User: The target is the molybdate transport system regulatory protein from Desulfobaculum bizertense.

Target sequence: MGLPPLKVKLKVWLETGGEMAFGLGSASLLKEIDQNGSLAAAARELGMSYRAAWGRIKDIEAALGEKLLEKKGGNKSGYRLSPLGRKMLVAYTEWEEQVHAAALRLAREKFPVPVD

Starting minibinder: MITLKQFKKFVEKNADKLTDEQKTAIYNVFKDYADENGGKVGKDELLDALVADDEVYEGFDKILDDFELDFD

Folding the sequences together gives this model.
């Protein structure tokens, strides 16, 4: 059979008080900030307004009670991830990967067709 | 890159939303960063700088969305 296999798709996130606290969008934003050193550049790369990106960071910080970004040192404006921000990005990335792998394993066990 | 002339026109276009003190604070941020780039500031650098100080952001918040439209 030359057809591509079915694919497992899922989204995972953490909530507090019934509200989103940290999910894929949160991790993507932190990753872009880490890569660009700028919240403005990260927002642009993700197709978000600056206000939306800034608001998401502030909402996560409020949910966690600690800063996710630090101002860069030296002569330029911009941001880097705080120690917490980096730990959250790494934790989410590893968690999502492991949840996806478990979901794939179970799908292959339960479904009588090829799944990737 | 944004020149002082371009930024001044933008701030004055939106001046009805700002106190004189807020305009001054916003201009001072622009001038501080422009000195390092021959009188110009990158859009991303300026955005990050204007949001970083709560007192400056109090004024800039009122014109942020217009800024993104005008310098898109």
């Amino acid at each position: 059979m030359g057809l591509p296999p079915l694919k497992v798709k899922l989204k995972v996130w953490l909530e507090t008080g019934g509200e989103m606290a940290f999910g894929l969008g949160s991790a993507s934003l932190l990753k872009e900030i880490d890569q660009n050193g700028s919240l403005a550049a990260a927002a642009r790369e993700l197709g978000m307004s600056y206000r939306a990106a800034w608001g998401r960071i502030k909402d996560i910080e409020a949910a966690l009670g600690e800063k996710l970004l630090e101002k860069k040192g030296g002569n330029k404006s911009g941001y880097r991830l705080s120690p917490l921000g980096r730990k959250m990005l790494v934790a989410y990335t590893e968690w999502e990967e492991q949840v996806h792998a478990a979901a794939l394993r179970l799908a292959r066990e339960k479904f009588p067709v090829p799944v990737d | 890159m944004i020149t002082l002339k371009q930024f001044k026109k933008f701030v004055e276009k939106n001046a009805d939303k700002l106190t004189d003190e807020q305009k001054t604070a916003i201009y001072n941020v622009f001038k501080d960063y422009a000195d390092e780039n021959g009188g110009k500031v990158g859009k991303d650098e300026l955005l990050d700088a204007l949001v970083a100080d709560d007192e400056v952001y109090e004024g800039f918040d009122k014109i942020l969305d217009d800024f993104e439209l005008d310098f898109d």

Advisor: All structures and binding effects here are computed, and would need experiments to confirm them.

User: Say whether D44E+A49V+E68D hurts or helps the binder's predicted binding.

Advisor: It hurts. In helix 3, binder D44 packs against target A40 and A41 and forms a salt bridge with R44, while binder A49 grazes target S77. In helix 4, E68 hydrogen-bonds to target Y50's backbone. Both acids keep their charge but change reach. The candidate has no reliable pose, and no single replacement can be blamed.

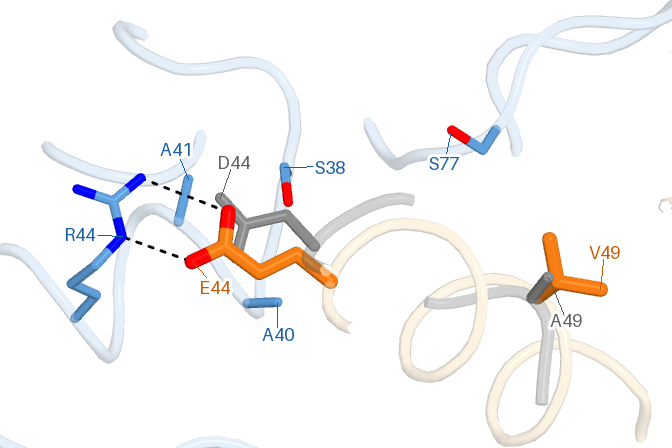
D44E and A49V near target A40, R44 and S77, with old side chains gray, new ones orange and target residues blue. Dashes in these pictures mark polar contacts in a single prediction; some don't hold up in repeat predictions, and the text doesn't count them.

User: True or false: D61E+D65G+E68Q strengthens binding.

Advisor: False; predicted binding gets much weaker, with no dependable placement. Binder D61 and D65, in helix 4, both form salt bridges with target R51. The candidate lengthens one, deletes the other's side chain and neutralizes E68. Lost charge pairing or a glycine-loosened helix could contribute.

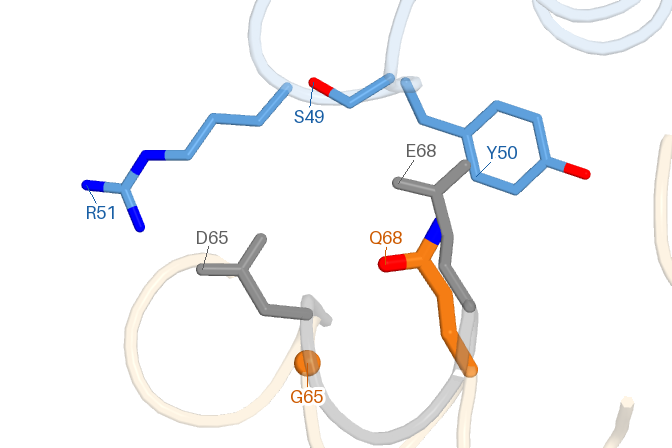
E68Q and D65G beside target S49, Y50 and R51.

User: Is the L64V version a better binder than the reference, still the starting design?

Advisor: No, it is predicted to be poorer. Binder L64, in helix 4, rests against target Y50 and R51. The shorter valine may not fill that space in this design, though the uncertain pose leaves this unconfirmed.

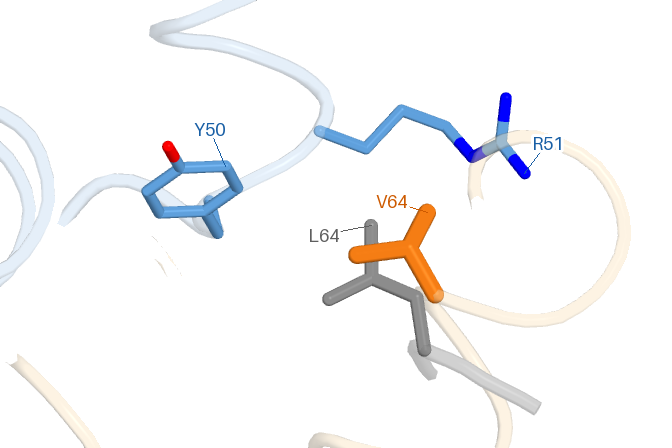
L64V beside target Y50 and R51.

User: Does A49D hurt or help?

Advisor: It hurts badly in the prediction, and no clear pose emerges. Binder A49 only brushes the target's loop at S77, so lost contact explains little. A larger, charged side chain may be hard to accommodate there.

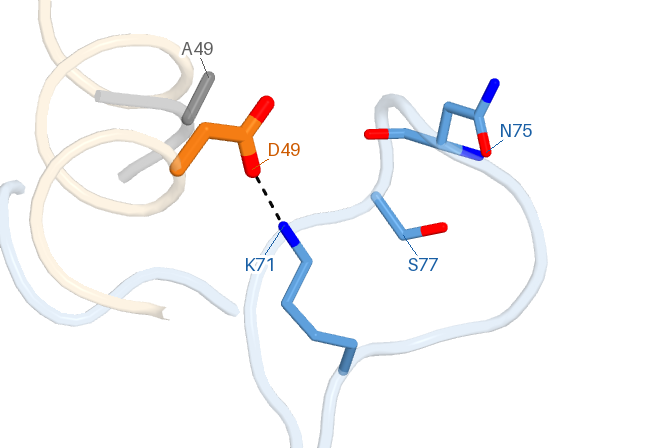
A49D near target K71, N75 and S77.

User: True or false: E68M improves binding.

Advisor: False; modelled binding weakens and the placement is uncertain. Binder E68 lies against target S49 and Y50 and hydrogen-bonds to Y50's backbone. Methionine offers similar length but no carboxylate, suggesting that this polar contact matters.

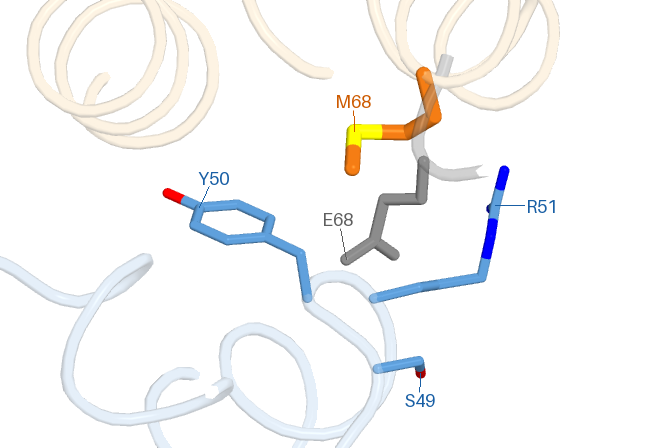
E68M near target S49, Y50 and R51.

User: Does the L64A version bind better?

Advisor: No, it is expected to bind worse, again without a settled pose. Alanine removes most of the hydrocarbon that meets target Y50 and R51. As with valine, shrinking this side chain probably costs the starting design useful packing.

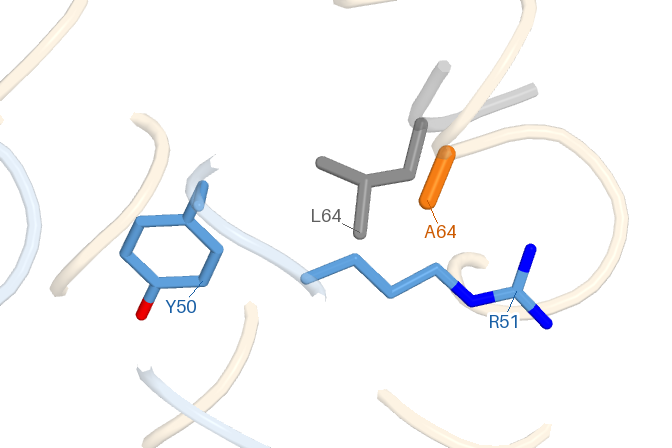
L64A next to target Y50 and R51.

User: Say whether D65P hurts or helps.

Advisor: It hurts predicted binding, leaving the pose unresolved. Proline cannot keep binder D65's salt bridge with target R51, and it may also distort helix 4.

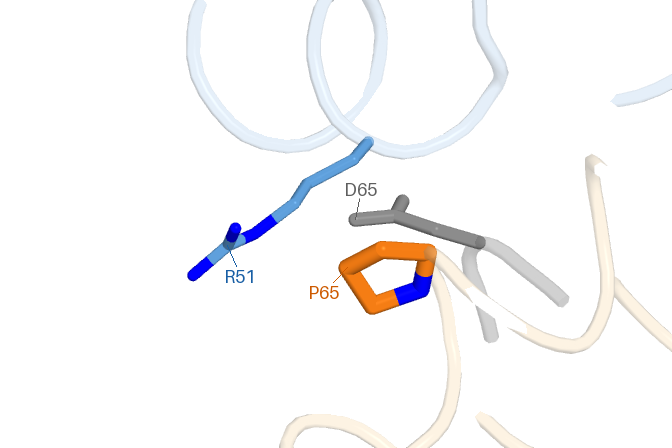
D65P beside target R51.

User: True or false: D61F strengthens binding.

Advisor: True, predicted binding improves. Binder position 61 gives up its salt bridge with target R51, keeps its backbone hydrogen bond to that residue, and now packs against target W54, which binder V51 stops touching. Aromatic packing appears to be worth more here than the charge pair. This candidate becomes the reference.

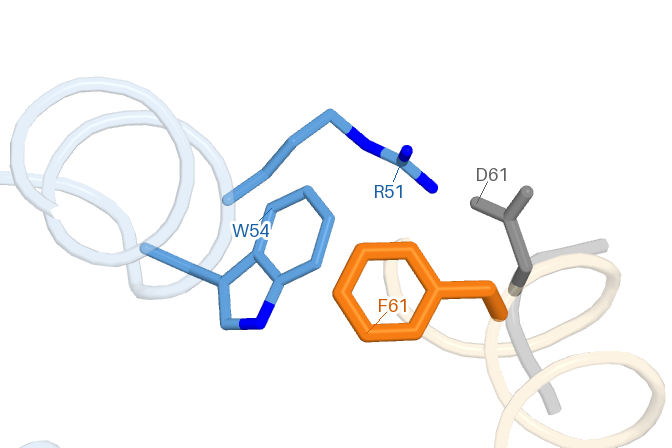
D61F with target R51 and W54.

User: Is the D48N version better than this reference?

Advisor: No, it is predicted to be far poorer, with no trustworthy pose. Binder D48, in helix 3, hydrogen-bonds to target S38 and Y50 and to the backbone of L39 and A40. Asparagine is similar in size but swaps an accepting oxygen for a donor and loses the charge, which probably disrupts this network.

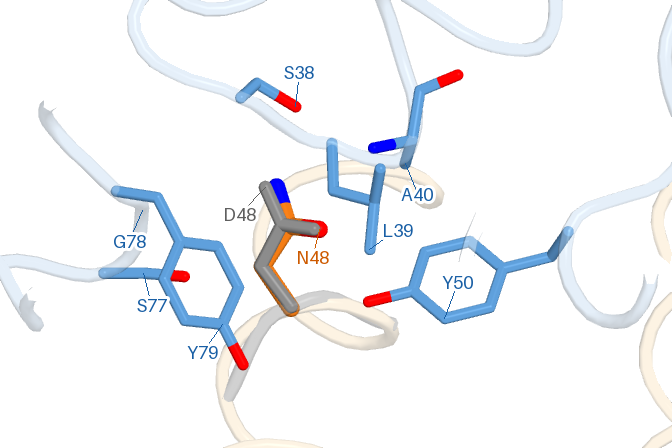
D48N laid onto the earlier design's pose, near target S38, L39, A40 and Y50.

User: Does V51A hurt or help?

Advisor: It helps greatly in the prediction. Binder position 51, in helix 3, touches target Y50 both before and after. Binder F61 now also reaches Y50, L47's backbone hydrogen-bonds to it, and E36 meets target N75, although D44 loses touch with target A41. The smaller side chain may let the binder settle around the tyrosine. V51A joins D61F in the reference.

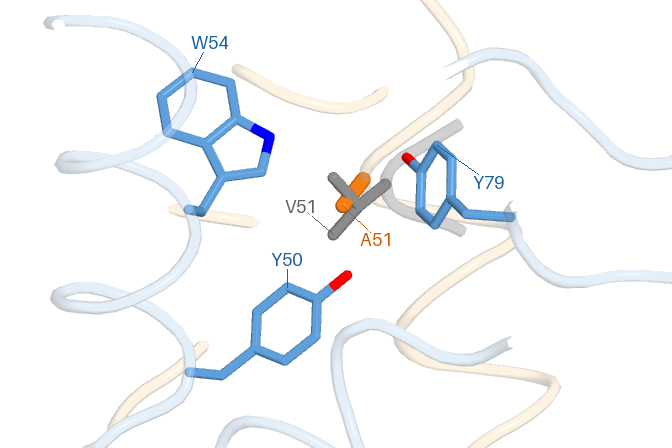
V51A near target Y50, W54 and Y79.

User: True or false: E36Q+F61L+L64W strengthens binding.

Advisor: False; computed binding falls sharply and no convincing pose remains. The candidate neutralizes helix 2's contact with target N75, removes the ring lying against target Y50 and W54, and adds bulk beside Y50 and R51. Lost packing or crowding is plausible, but the effects cannot be separated.

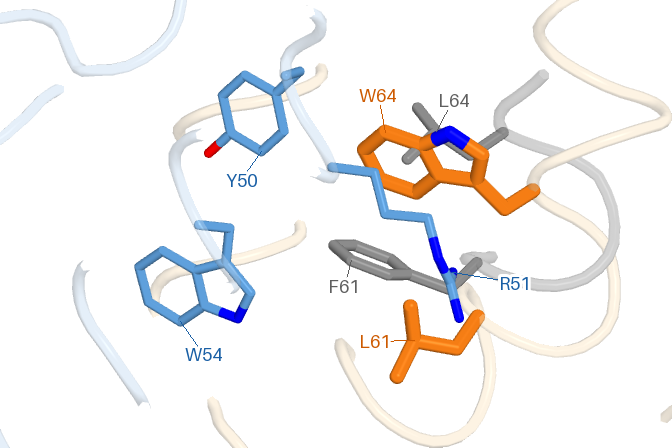
F61L and L64W beside target Y50, R51 and W54.

User: Is the L47M version the better binder?

Advisor: No, they are predicted to be on par. In helix 3, methionine keeps leucine's packing against target A40 and Y50 and its backbone hydrogen bond to Y50. Binder F61 gains packing against target R51, while binder A49 loses a backbone hydrogen bond to target S77. Either hydrophobic side chain seems to fit, and the reference stays.

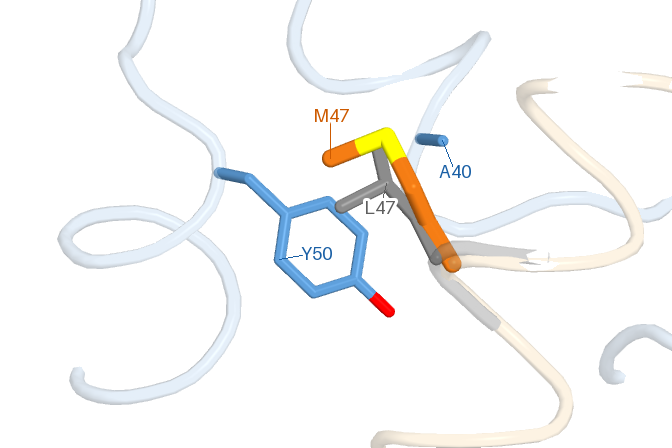
L47M beside target A40 and Y50.

User: Say whether L47M+L64V+D72Q hurts or helps.

Advisor: It helps predicted binding, and all three replacements enter the reference. Binder M47 still packs against target A40 and Y50, without the backbone hydrogen bond, and V64 still meets Y50 and R51. Position 72, at the binder's tail, has no lasting contact either way. Binder D44, F60 and E68 gain packing against target A41, Y50 and S49, respectively.

No one replacement earns the credit. L47M alone is neutral and L64V is unfavorable in the starting design, so valine's fit may depend on its neighbors, now including A51 and F61.

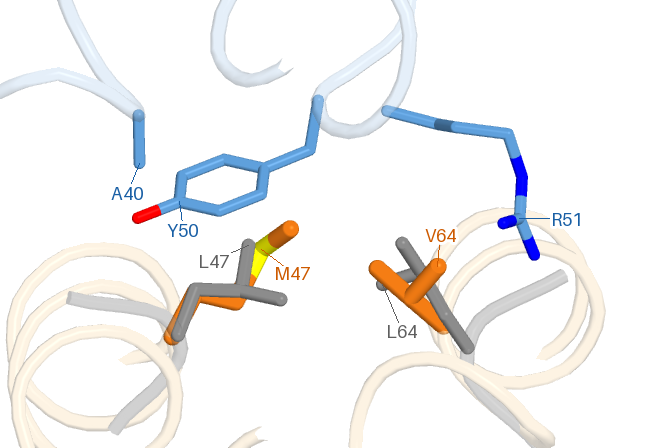
L47M and L64V near target A40, Y50 and R51.

User: True or false: D65M improves binding.

Advisor: False; predicted binding gets much weaker. Binder D65's salt bridge with target R51 disappears, and methionine finds no stable contact in exchange. With D61 already replaced, this acid may be especially valuable.

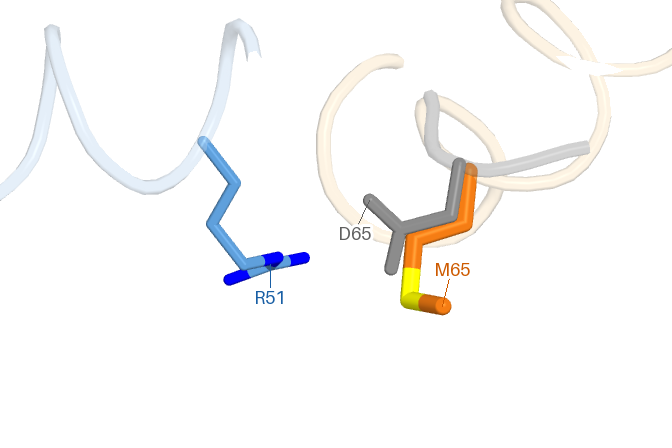
D65M near target R51.

User: Does the D48I+A52L+F61Y version bind better than the reference?

Advisor: No, it is predicted to be far poorer, and its placement is unreliable. Isoleucine cannot make binder D48's side-chain hydrogen bonds. Leucine adds bulk where helix 3's A52 meets target strand residues K71 and Y79, and tyrosine adds a hydroxyl near target Y50 and W54. The D48N result makes position 48 a suspect, without clearing the others.

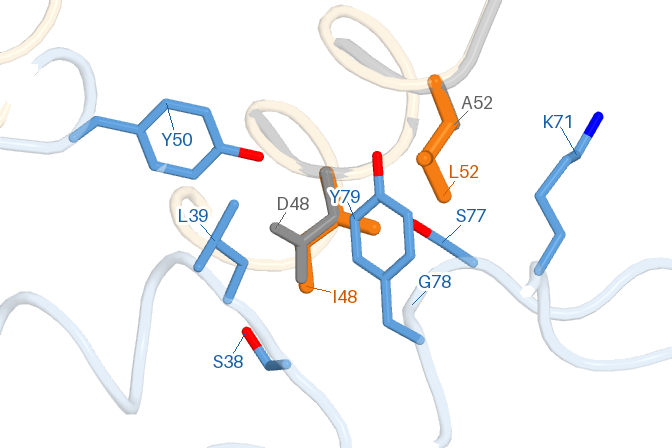
D48I and A52L laid onto the earlier design's pose, near target S38, Y50, K71 and Y79.

User: Does D44V hurt or help?

Advisor: It hurts predicted binding severely, leaving no well-defined pose. Valine might still touch target A40 and A41, but it cannot replace binder D44's salt bridge with target R44, the likely cost.

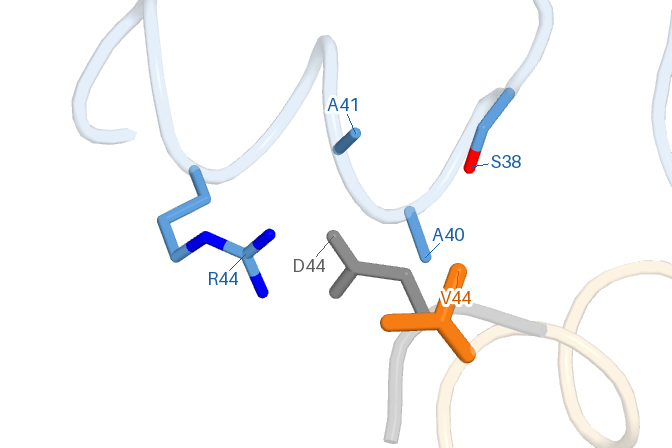
D44V beside target A40, A41 and R44.

User: Which design is best overall, and what does this target want?

Advisor: The best carries L47M+V51A+D61F+L64V+D72Q. It has a confidently modelled interface and is predicted to bind far better than the starting design.

Final sequence: MITLKQFKKFVEKNADKLTDEQKTAIYNVFKDYADENGGKVGKDELMDALAADDEVYEGFFKIVDDFELDFQ

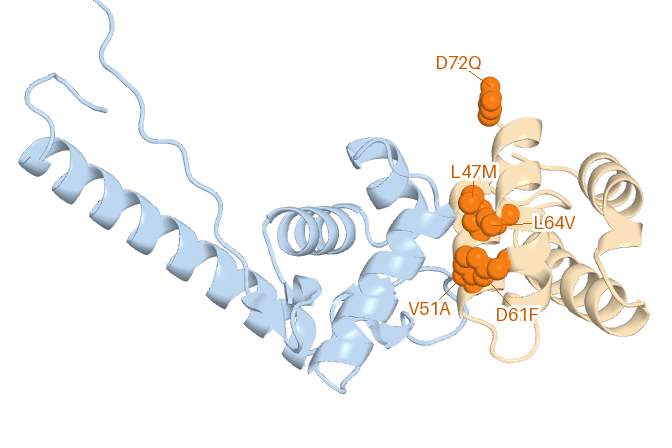
The final complex, with the target pale blue, the binder pale orange and side chains that differ from the start as orange spheres.

The predictions favor hydrophobic packing around target Y50 and W54 from binder helices 3 and 4: a small alanine at 51, phenylalanine at 61, and leucine or methionine at 47. Position 64 takes a medium aliphatic side chain, with valine succeeding only alongside other replacements.

They also favor keeping the binder's acids where they have specific partners: D48 for the hydrogen-bond network around target S38 and Y50, D44 for target R44, D65 for target R51, and E68 for target Y50's backbone. The changes to avoid are stripping those carboxylates, even for a similar amide at 48, putting aspartate at binder 49, and placing proline at 65 in helix 4.